# Binder notebook: a nanobody against an Eubacteriales restriction endonuclease

The target was a restriction endonuclease, an enzyme that cuts DNA, from an unclassified member of the Eubacteriales; the chain used may be only one of its domains. The binder was a nanobody of 113 residues.

The site posed a mixed chemical problem. Its helices present phenylalanine, methionine and leucine side chains, which favor greasy partners that shut out water. Threaded among them are several arginines and lysines, whose positive charges call for acidic or hydrogen-bonding partners, and a lone glutamate that asks for the reverse. A binder had to serve both demands within a small area.

All structures and binding outcomes in these notes were computed; none was measured in a laboratory.

Target sequence: MDGREFERFCAMLLQKNGFTKVQLTQASGDQGVDILAEKGGVQYAIQCKCYSSDLGNTPVQEVNAGRMIYGRHVGVVMTNRYFTRGAKEAAAQTNVLLWDRDTMKDFMRNI

Starting nanobody sequence: QVQLQESGGGLVQPGGSLRLSCAASGTTFNSDLTGWYRQAPGKERELVASIFDPDIASYAESVEGRFTISRDNVKNTLYLQMNSLKPEDTAMYYCRDFYTDSWGQGTQVTVSS

This is the structural model for those sequences.
């Protein structure tokens, strides 16, 4: 699966789930943020990861730094997999939400 | 322009199974996102299942655990395996390619004793 295709899929899911001002950032390396979006007055900075295994804490740290650079309220890691305990612990200490495979399946119900 | 053709519908008893197929012609499926909708008489068309790439599939609550969506990119075909069918599953079933917003003509599924 192409990482850019996964990012476009995630953006479409957000649009169908009530997010507005959904914007893809520049390709790869853009401060750990792939998508900018808003919902209910909250501004999101989102990193999309399409991996073959569960995600550790590194994407959480990356998007948290990236959300601060983009001046956003909340960071998010979206993935087609699940998160390790370490990732969950890191997210609990930051303004980062973890949207795993099950969350993505819920979003897909509204397309 | 992609042309979509559903097949595999029919009359089946409650508890039975059917496998729907959706063949793409004219070109391949143009997106990684494809799905099945259904429309019962007097009701609006509803999403039954969708699949992004072979990796992620999503289902309506009413069919989860009973239906399985799959895709064969070599045969350029989308499938819906329907098990434990109920009278409530009676509907015209349509496939969709979300990229082109293309729809098939539909295949009728009727579940009755």
């Amino acid at each position: 699966m192409d990482g850019r295709e996964f990012e476009r899929f995630c953006a479409m899911l957000l649009q169908k789930n009530g997010f507005t001002k959904v914007q893809l950032t520049q390709a790869s390396g853009d401060q750990g943020v792939d998508i900018l979006a808003e919902k209910g007055g909250v501004q999101y900075a989102i990193q999309c990861k399409c991996y073959s295994s569960d995600l550790g804490n590194t994407p959480v740290q990356e998007v948290n730094a990236g959300r601060m650079i983009y001046g956003r309220h909340v960071g998010v890691v979206m993935t087609n997999r699940y998160f390790t305990r370490g990732a969950k612990e890191a997210a609990a200490q930051t303004n980062v939400l973890l949207w795993d495979r099950d969350t993505m399946k819920d979003f897909m119900r509204n397309i | 322009q992609v042309q979509l053709q559903e097949s595999g519908g029919g009359l089946v008893q409650p508890g039975g199974s059917l496998r729907l197929s959706c063949a793409a012609s004219g070109t391949t499926f143009n997106s990684d996102l494809t799905g099945w909708y259904r429309q019962a008489p007097g009701k609006e068309r509803e999403l039954v299942a969708s699949i992004f790439d072979p990796d992620i599939a999503s289902y309506a609550e009413s069919v989860e655990g009973r239906f399985t969506i799959s895709r064969d990119n070599v045969k350029n075909t989308l499938y819906l395996q329907m098990n434990s069918l109920k009278p409530e599953d009676t509907a015209m079933y349509y496939c969709r390619d979300f990229y082109t917003d293309s729809w098939g003509q539909g295949t009728q599924v009727t579940v009755s004793s």

Numbering runs sequentially along each chain as shown, not by an antibody scheme. In the starting model, the binder's L33 (CDR1) and F52 (CDR2) covered the target's F9, with L33 also reaching M12 and I111, and F52 reaching M1 and F6. The binder's D55 (CDR2) formed salt bridges with the target's R81 and R101. Binder residues I56 and S58, also in CDR2, lay along K105 and M108, and F98 (CDR3) rested on I111. Each trial below was compared with the template, meaning the best design so far.

## Trial 1: D55R

Binding-wise, the D55R variant was predicted to be severely impaired. In the template, D55 in CDR2 paired its negative charge with the target's R81 and R101, and its backbone hydrogen-bonded to R101. With R55 the model offered no dependable placement, so no new contacts could be read. The likely reason is charge: an arginine here would face two arginines and repel them. The template kept D55.

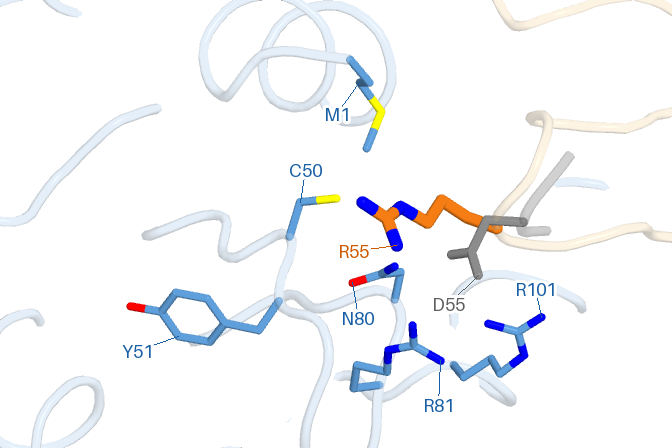
Close-up of D55R, with the old side chain in gray, the new one in orange and target residues, including R81 and R101, in blue. Here and below, any dashes link polar atoms that lie close in one sampled model; the discussion ignores those that don't recur across predictions.

## Trial 2: F98V

It was through F98V, in CDR3, that the binder was modified, and its predicted affinity for the target rose. F98 had packed against the target's I111; V98 made only light contact there. Meanwhile the neighboring binder residue Y99 came to rest on the target's M12. The smaller valine may have made room for that shift. F98V entered the template.

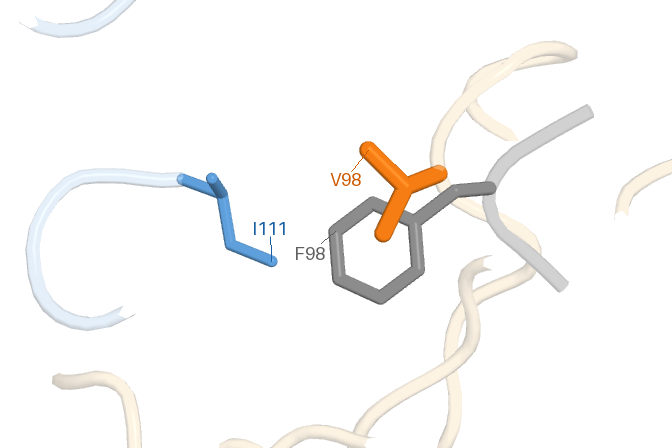
Close-up of F98V beside the target's I111.

## Trial 3: S58V

Predicted binding after S58V was far weaker. In CDR2, S58 had used its side chain to hydrogen-bond to the backbone of the target's K105, while packing on K105 and M108. No trustworthy pose emerged for V58. Valine cannot form that hydrogen bond, and its loss may have mattered in this background. S58 stayed.

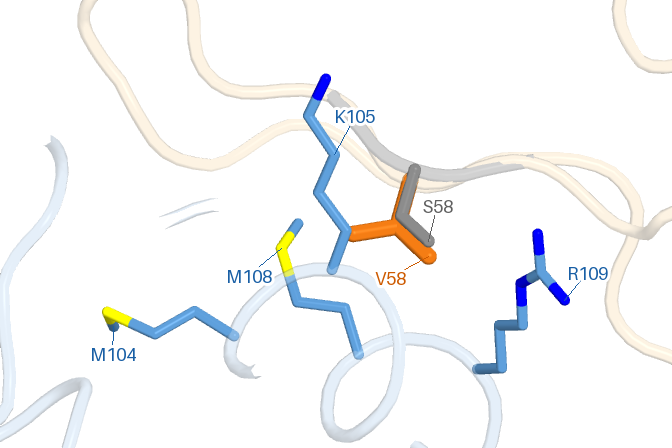
Close-up of S58V, the variant laid onto the earlier design's pose, near the target's K105, M108 and R109.

## Trial 4: I56L

With I56L, in the middle of CDR2, the model had binding improve over the template. Both side chains packed on the same four target residues: F9, R101, K105 and M108. Isoleucine and leucine are equally greasy and differ only in where they branch, so the listed contacts do not explain the gain. L56 joined V98 in the template.

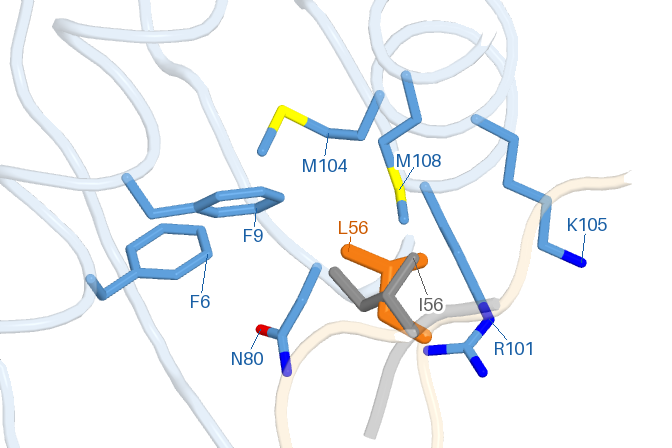
Close-up of I56L among the target's F9, R101, K105 and M108.

## Trial 5: L33Y/S50Y/F52Q

Relative to the template, L33Y/S50Y/F52Q was predicted to weaken the association with the target greatly. L33 had packed on the target's F9 and I111, and F52 on M1, F6 and F9, while S50 in CDR2 only grazed M108 and I111. The triple variant gave no reliable pose. Putting polar glutamine where an aromatic ring had met greasy residues may have hurt, but the three swaps were not separated. None was kept.

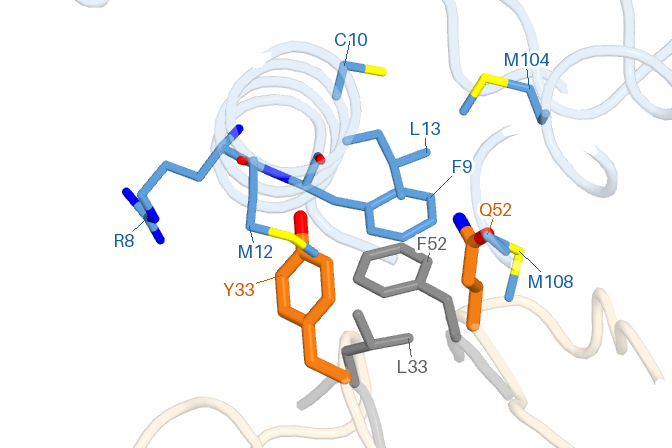
Close-up of L33Y and F52Q, laid onto the earlier design's pose, near the target's F9, M12 and M108.

## Trial 6: A57I

Adding A57I to the binder was expected to make binding weaker. A57, in CDR2, had lightly touched the target's K105 and M108; I57 touched only K105. Next door, L56 gained packing on the target's M104, but S58 lost its packing on K105. The bulkier isoleucine may have disturbed its neighbor in this background. The template kept A57.

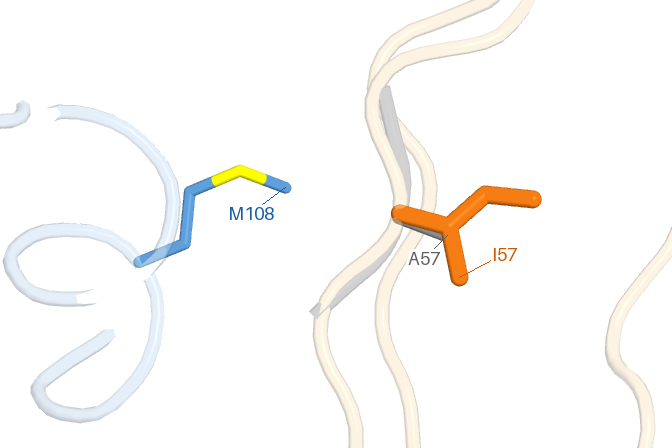
Close-up of A57I beside the target's M108.

## Trial 7: L33F/S58E/V98Q

Binding-wise, the L33F/S58E/V98Q variant was predicted to be much impaired. The template's L33 packed on the target's F9 and I111, S58 held the K105 backbone through its side chain, and V98 brushed I111. None of the replacements could be placed with confidence. Polar glutamine is a doubtful partner for greasy I111, yet the trial could not show which swap did the harm. All three were dropped.

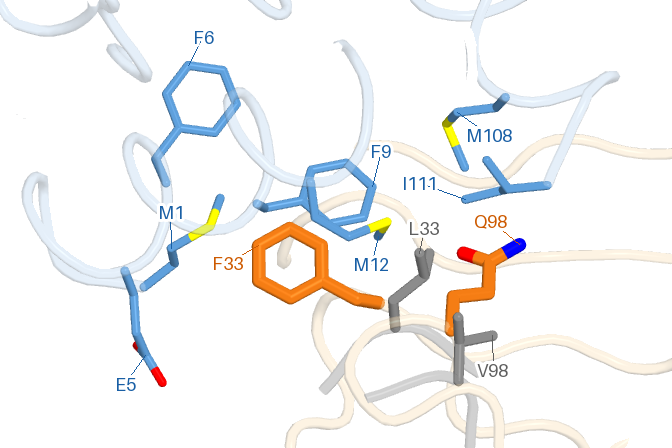
Close-up of L33F and V98Q near the target's F9, M12 and I111.

## Trial 8: S31G/S58V/Y99T

It was through S31G/S58V/Y99T that the binder was modified, and its predicted affinity for the target rose. S31 (CDR1) had no steady contact, and G31 lightly touched the target's E5. V58 gave up the side-chain hydrogen bond to K105's backbone but packed on K105, M108 and R109. Y99 had lightly touched E5, R8, F9 and M12; T99 kept only a light touch on M12.

Elsewhere the binder's L33 gained M12 and V98 packed on I111, while the backbone hydrogen bonds from D55 to R101 and from Y59 to R109 disappeared, along with L56's packing on R101. Greasy V58 may have suited M108, but S58V alone had fared far worse in an earlier template, so its effect appeared to depend on background. Credit belongs to the group, and all three swaps were carried forward.

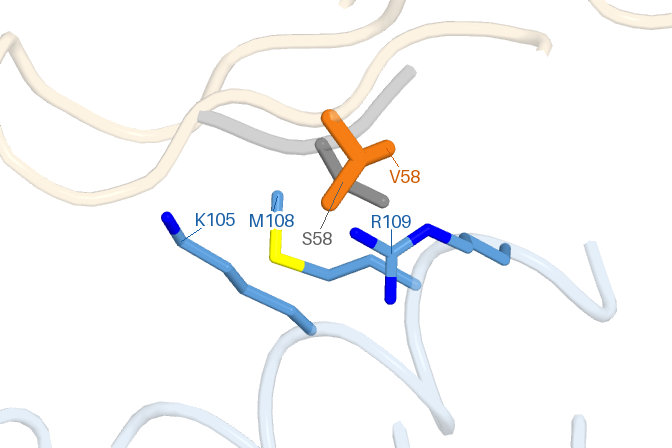
Close-up of S58V near the target's K105, M108 and R109.

## Trial 9: D55Y/V58W/T99G

Predicted binding after D55Y/V58W/T99G was far weaker. The template's D55 formed a salt bridge with the target's R81, V58 packed on K105, M108 and R109, and T99 lightly met M12. The variant had no dependable pose. Tyrosine lacks the negative charge that aspartate offered R81, a plausible part of the loss, though the swaps were never told apart. The template was unchanged.

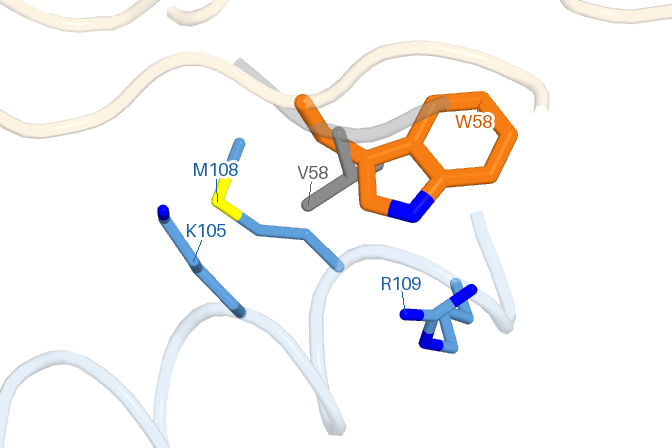
Close-up of V58W near the target's K105, M108 and R109.

## Trial 10: T34N

With T34N, in CDR1, the model had binding decline from the template. Neither T34 nor N34 made a steady contact with the target. Two contacts even appeared elsewhere: the binder's D55 regained its backbone hydrogen bond to the target's R101, and L56 packed on R101 again. The contacts therefore do not explain the decline. T34 was retained.

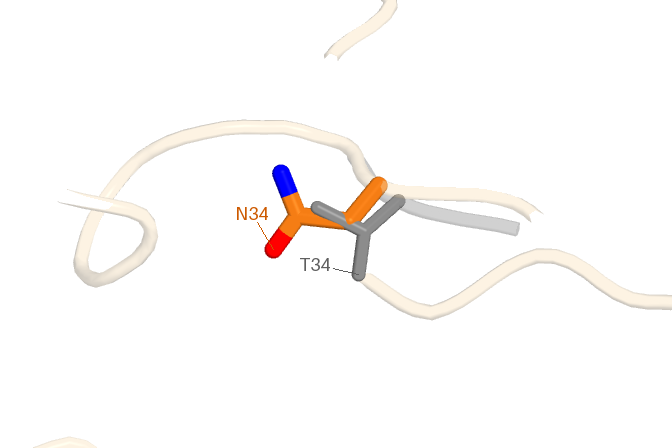
Close-up of T34N, where no target residue is close enough to be drawn.

## Trial 11: F52W/D55N/L56Y

Relative to the template, F52W/D55N/L56Y was predicted to weaken the association with the target greatly. All three sit in CDR2. F52 had packed on the target's M1 and F9, D55 had paired with R81, and L56 had packed on F9, N80, K105 and M108. The new residues had no reliable placement. Asparagine carries no charge to offer R81, which may have contributed, but the trial does not isolate it. None was adopted.

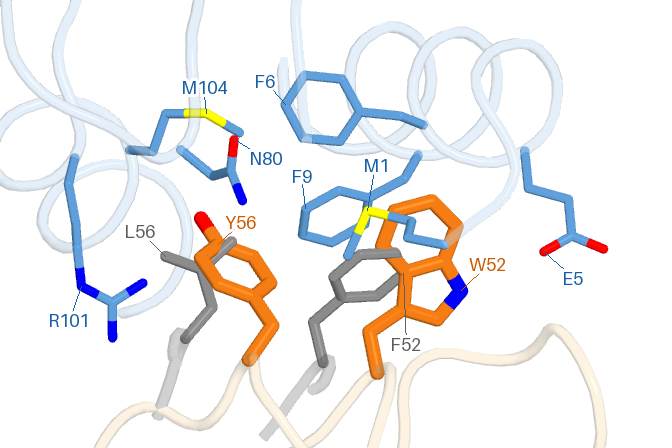
Close-up of F52W and L56Y near the target's M1, F9, N80 and R101.

## Trial 12: V58E

Adding V58E to the binder was expected to make binding much weaker. This was surprising on contacts alone. E58 kept V58's packing on the target's K105, M108 and R109 and added a salt bridge with R109, while D55's backbone regained its hydrogen bond to R101. The listed contacts do not account for the result. V58 remained.

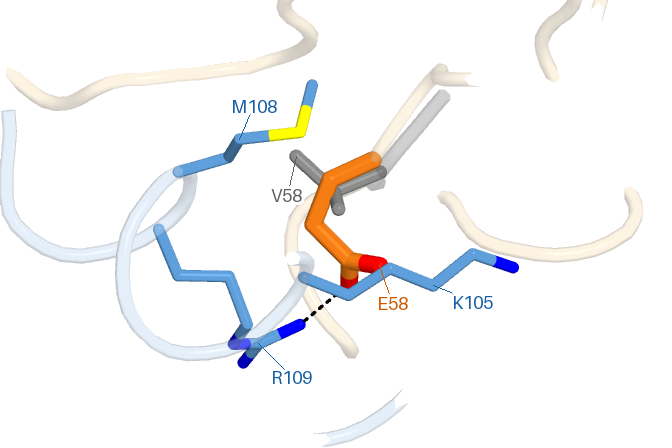
Close-up of V58E near the target's K105, M108 and R109.

## Trial 13: V58Y

Binding-wise, the V58Y variant was predicted to be severely impaired. Y58 still packed on the target's M108 and R109 but no longer on K105. Tyrosine is much larger than valine, and its bulk may have fitted poorly at this CDR2 position. V58 again stayed in the template.

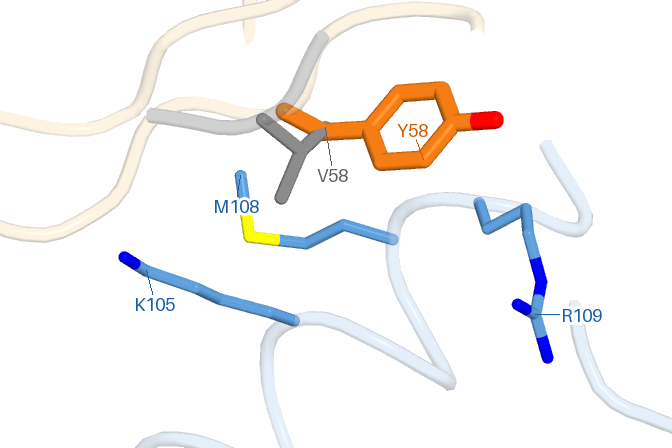
Close-up of V58Y near the target's K105, M108 and R109.

## Trial 14: L56S

It was through L56S that the binder was modified, and its predicted affinity for the target fell steeply. L56 had spanned the target's F9, N80, K105 and M108 from CDR2. S56 yielded no trustworthy pose. Serine is small and polar, so it probably could not replace leucine's greasy cover over F9 and M108. L56 was kept.

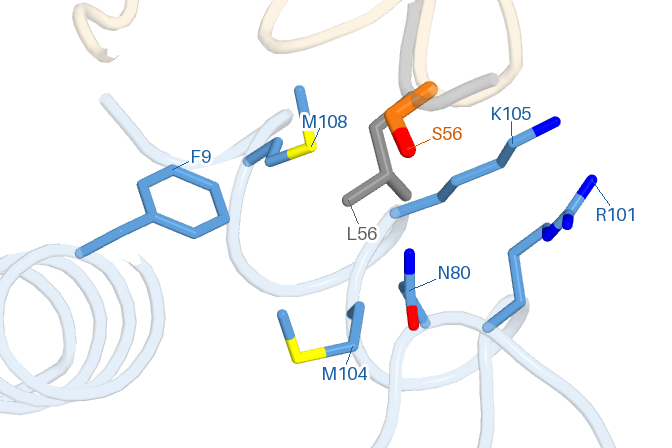
Close-up of L56S near the target's F9, N80, K105 and M108.

## Trial 15: F52L

Predicted binding after F52L was far weaker. F52 had packed on the target's M1 and F9; L52 packed on R101 and M108 instead, and the binder's V98 lost its packing on I111. Leucine is greasy but smaller than phenylalanine and has no ring, so it may not have filled the same space. The template held on to F52.

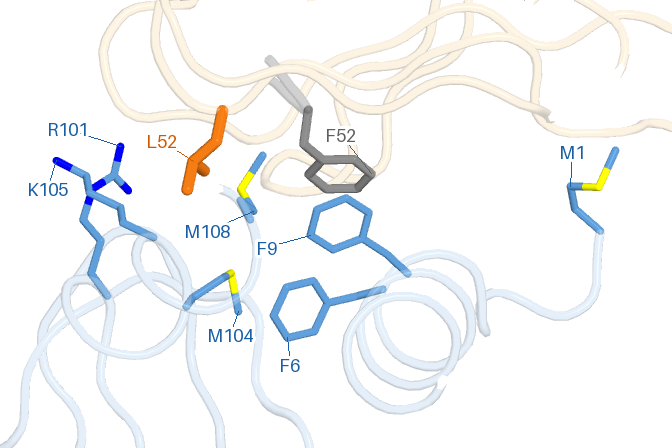
Close-up of F52L near the target's M1, F9, R101 and M108.

## Trial 16: N30K/L56G/R96G

With N30K/L56G/R96G, the model had binding drop far below the template. N30 (CDR1) had grazed the target's E5, and R96 (CDR3) had sat near K16, a pairing of like charges. On charge alone, K30 and G96 looked reasonable. But L56G removed the side chain that packed on F9, N80, K105 and M108, a likely cost, though not one isolated here. No dependable pose resulted, and the template stood.

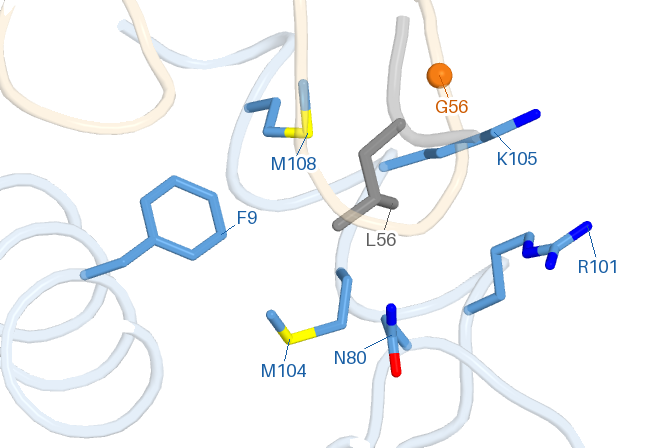
Close-up of L56G, laid onto the earlier design's pose, near the target's F9, N80, K105 and M108.

## Trial 17: D32H/T34N/A57I

Relative to the template, D32H/T34N/A57I was predicted to strengthen the association with the target. Neither the old nor the new residues at 32 and 34, both in CDR1, made steady contact, and I57 touched the target's K105 and M108 as lightly as A57 had. The one listed gain was elsewhere: the binder's V98 packed on M12. T34N and A57I had each looked unfavorable alone in earlier templates, and the contacts do not explain why the group did better. All three swaps entered the template.

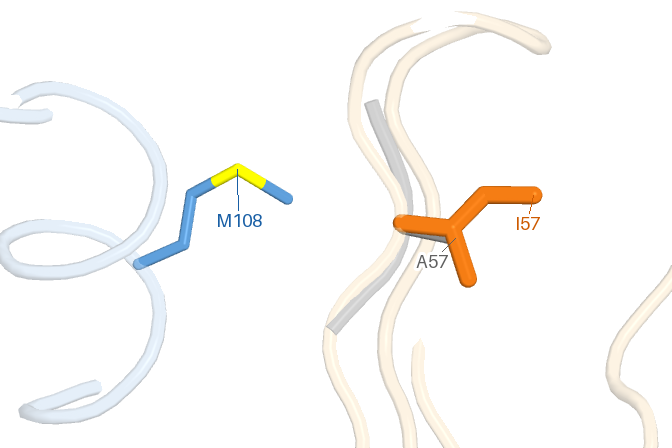
Close-up of A57I beside the target's M108.

## Trial 18: G31Y/F52Y/V98L

Adding G31Y/F52Y/V98L to the binder was expected to make binding much weaker. Y31 touched the target's E5 as lightly as G31 had. Y52 packed on F6 and F9 but lost M1, L98 kept I111 but lost M12, and D55 no longer packed on R101. Tyrosine's added hydroxyl may have suited F52's greasy surroundings poorly, though the trial cannot separate the three swaps. None was retained.

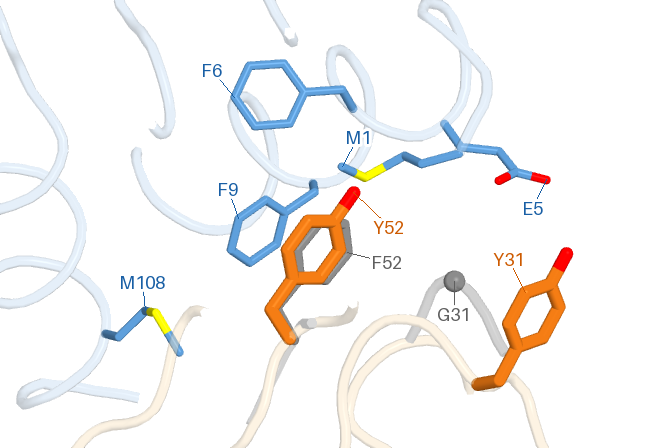
Close-up of G31Y and F52Y near the target's M1, E5, F6 and F9.

## The design that emerged

The best design was the template from trial 17, carrying S31G, D32H, T34N, I56L, A57I, S58V, F98V and Y99T. It was predicted to bind far better than the starting nanobody, with a confidently modelled interface.

Final nanobody sequence: QVQLQESGGGLVQPGGSLRLSCAASGTTFNGHLNGWYRQAPGKERELVASIFDPDLIVYAESVEGRFTISRDNVKNTLYLQMNSLKPEDTAMYYCRDVTTDSWGQGTQVTVSS

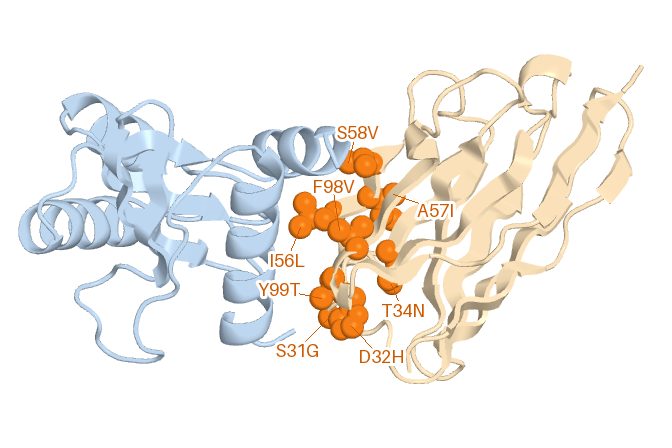
The whole final complex, with the target in pale blue, the binder in pale orange and the side chains that differ from the start as orange spheres.

## What this target wants from a binder

The predictions favor a greasy core flanked by well-placed negative charge. At binder position 52, phenylalanine against the target's M1 and F9 was the best choice tried. Leucine alone was far worse, and glutamine, tryptophan and tyrosine appeared only in groups that failed. Position 56 wants a branched greasy side chain, with leucine favored over isoleucine; serine alone was far worse. L33 remained in the best design, packed on F9, M12 and I111, but its replacements were tried only alongside other swaps.

Position 55 favors aspartate, which faces R101 in the final model. Arginine there is best avoided, while tyrosine and asparagine remain less certain because they were tested in groups. A salt bridge elsewhere is no guarantee: at position 58, glutamate gained one with R109 and still ranked far worse. Compact valine suited position 58 in the later background, where tyrosine was also far worse, yet the same valine had failed earlier in place of serine.

At position 98, the predictions favor valine over phenylalanine near M12 and I111; leucine and glutamine were never tested alone. Positions 31, 32, 34, 57 and 99 made light contact or none in the trials that changed them, and their swaps helped only in groups. They are best judged in combination, since T34N and A57I each changed from unfavorable alone to part of a favorable set.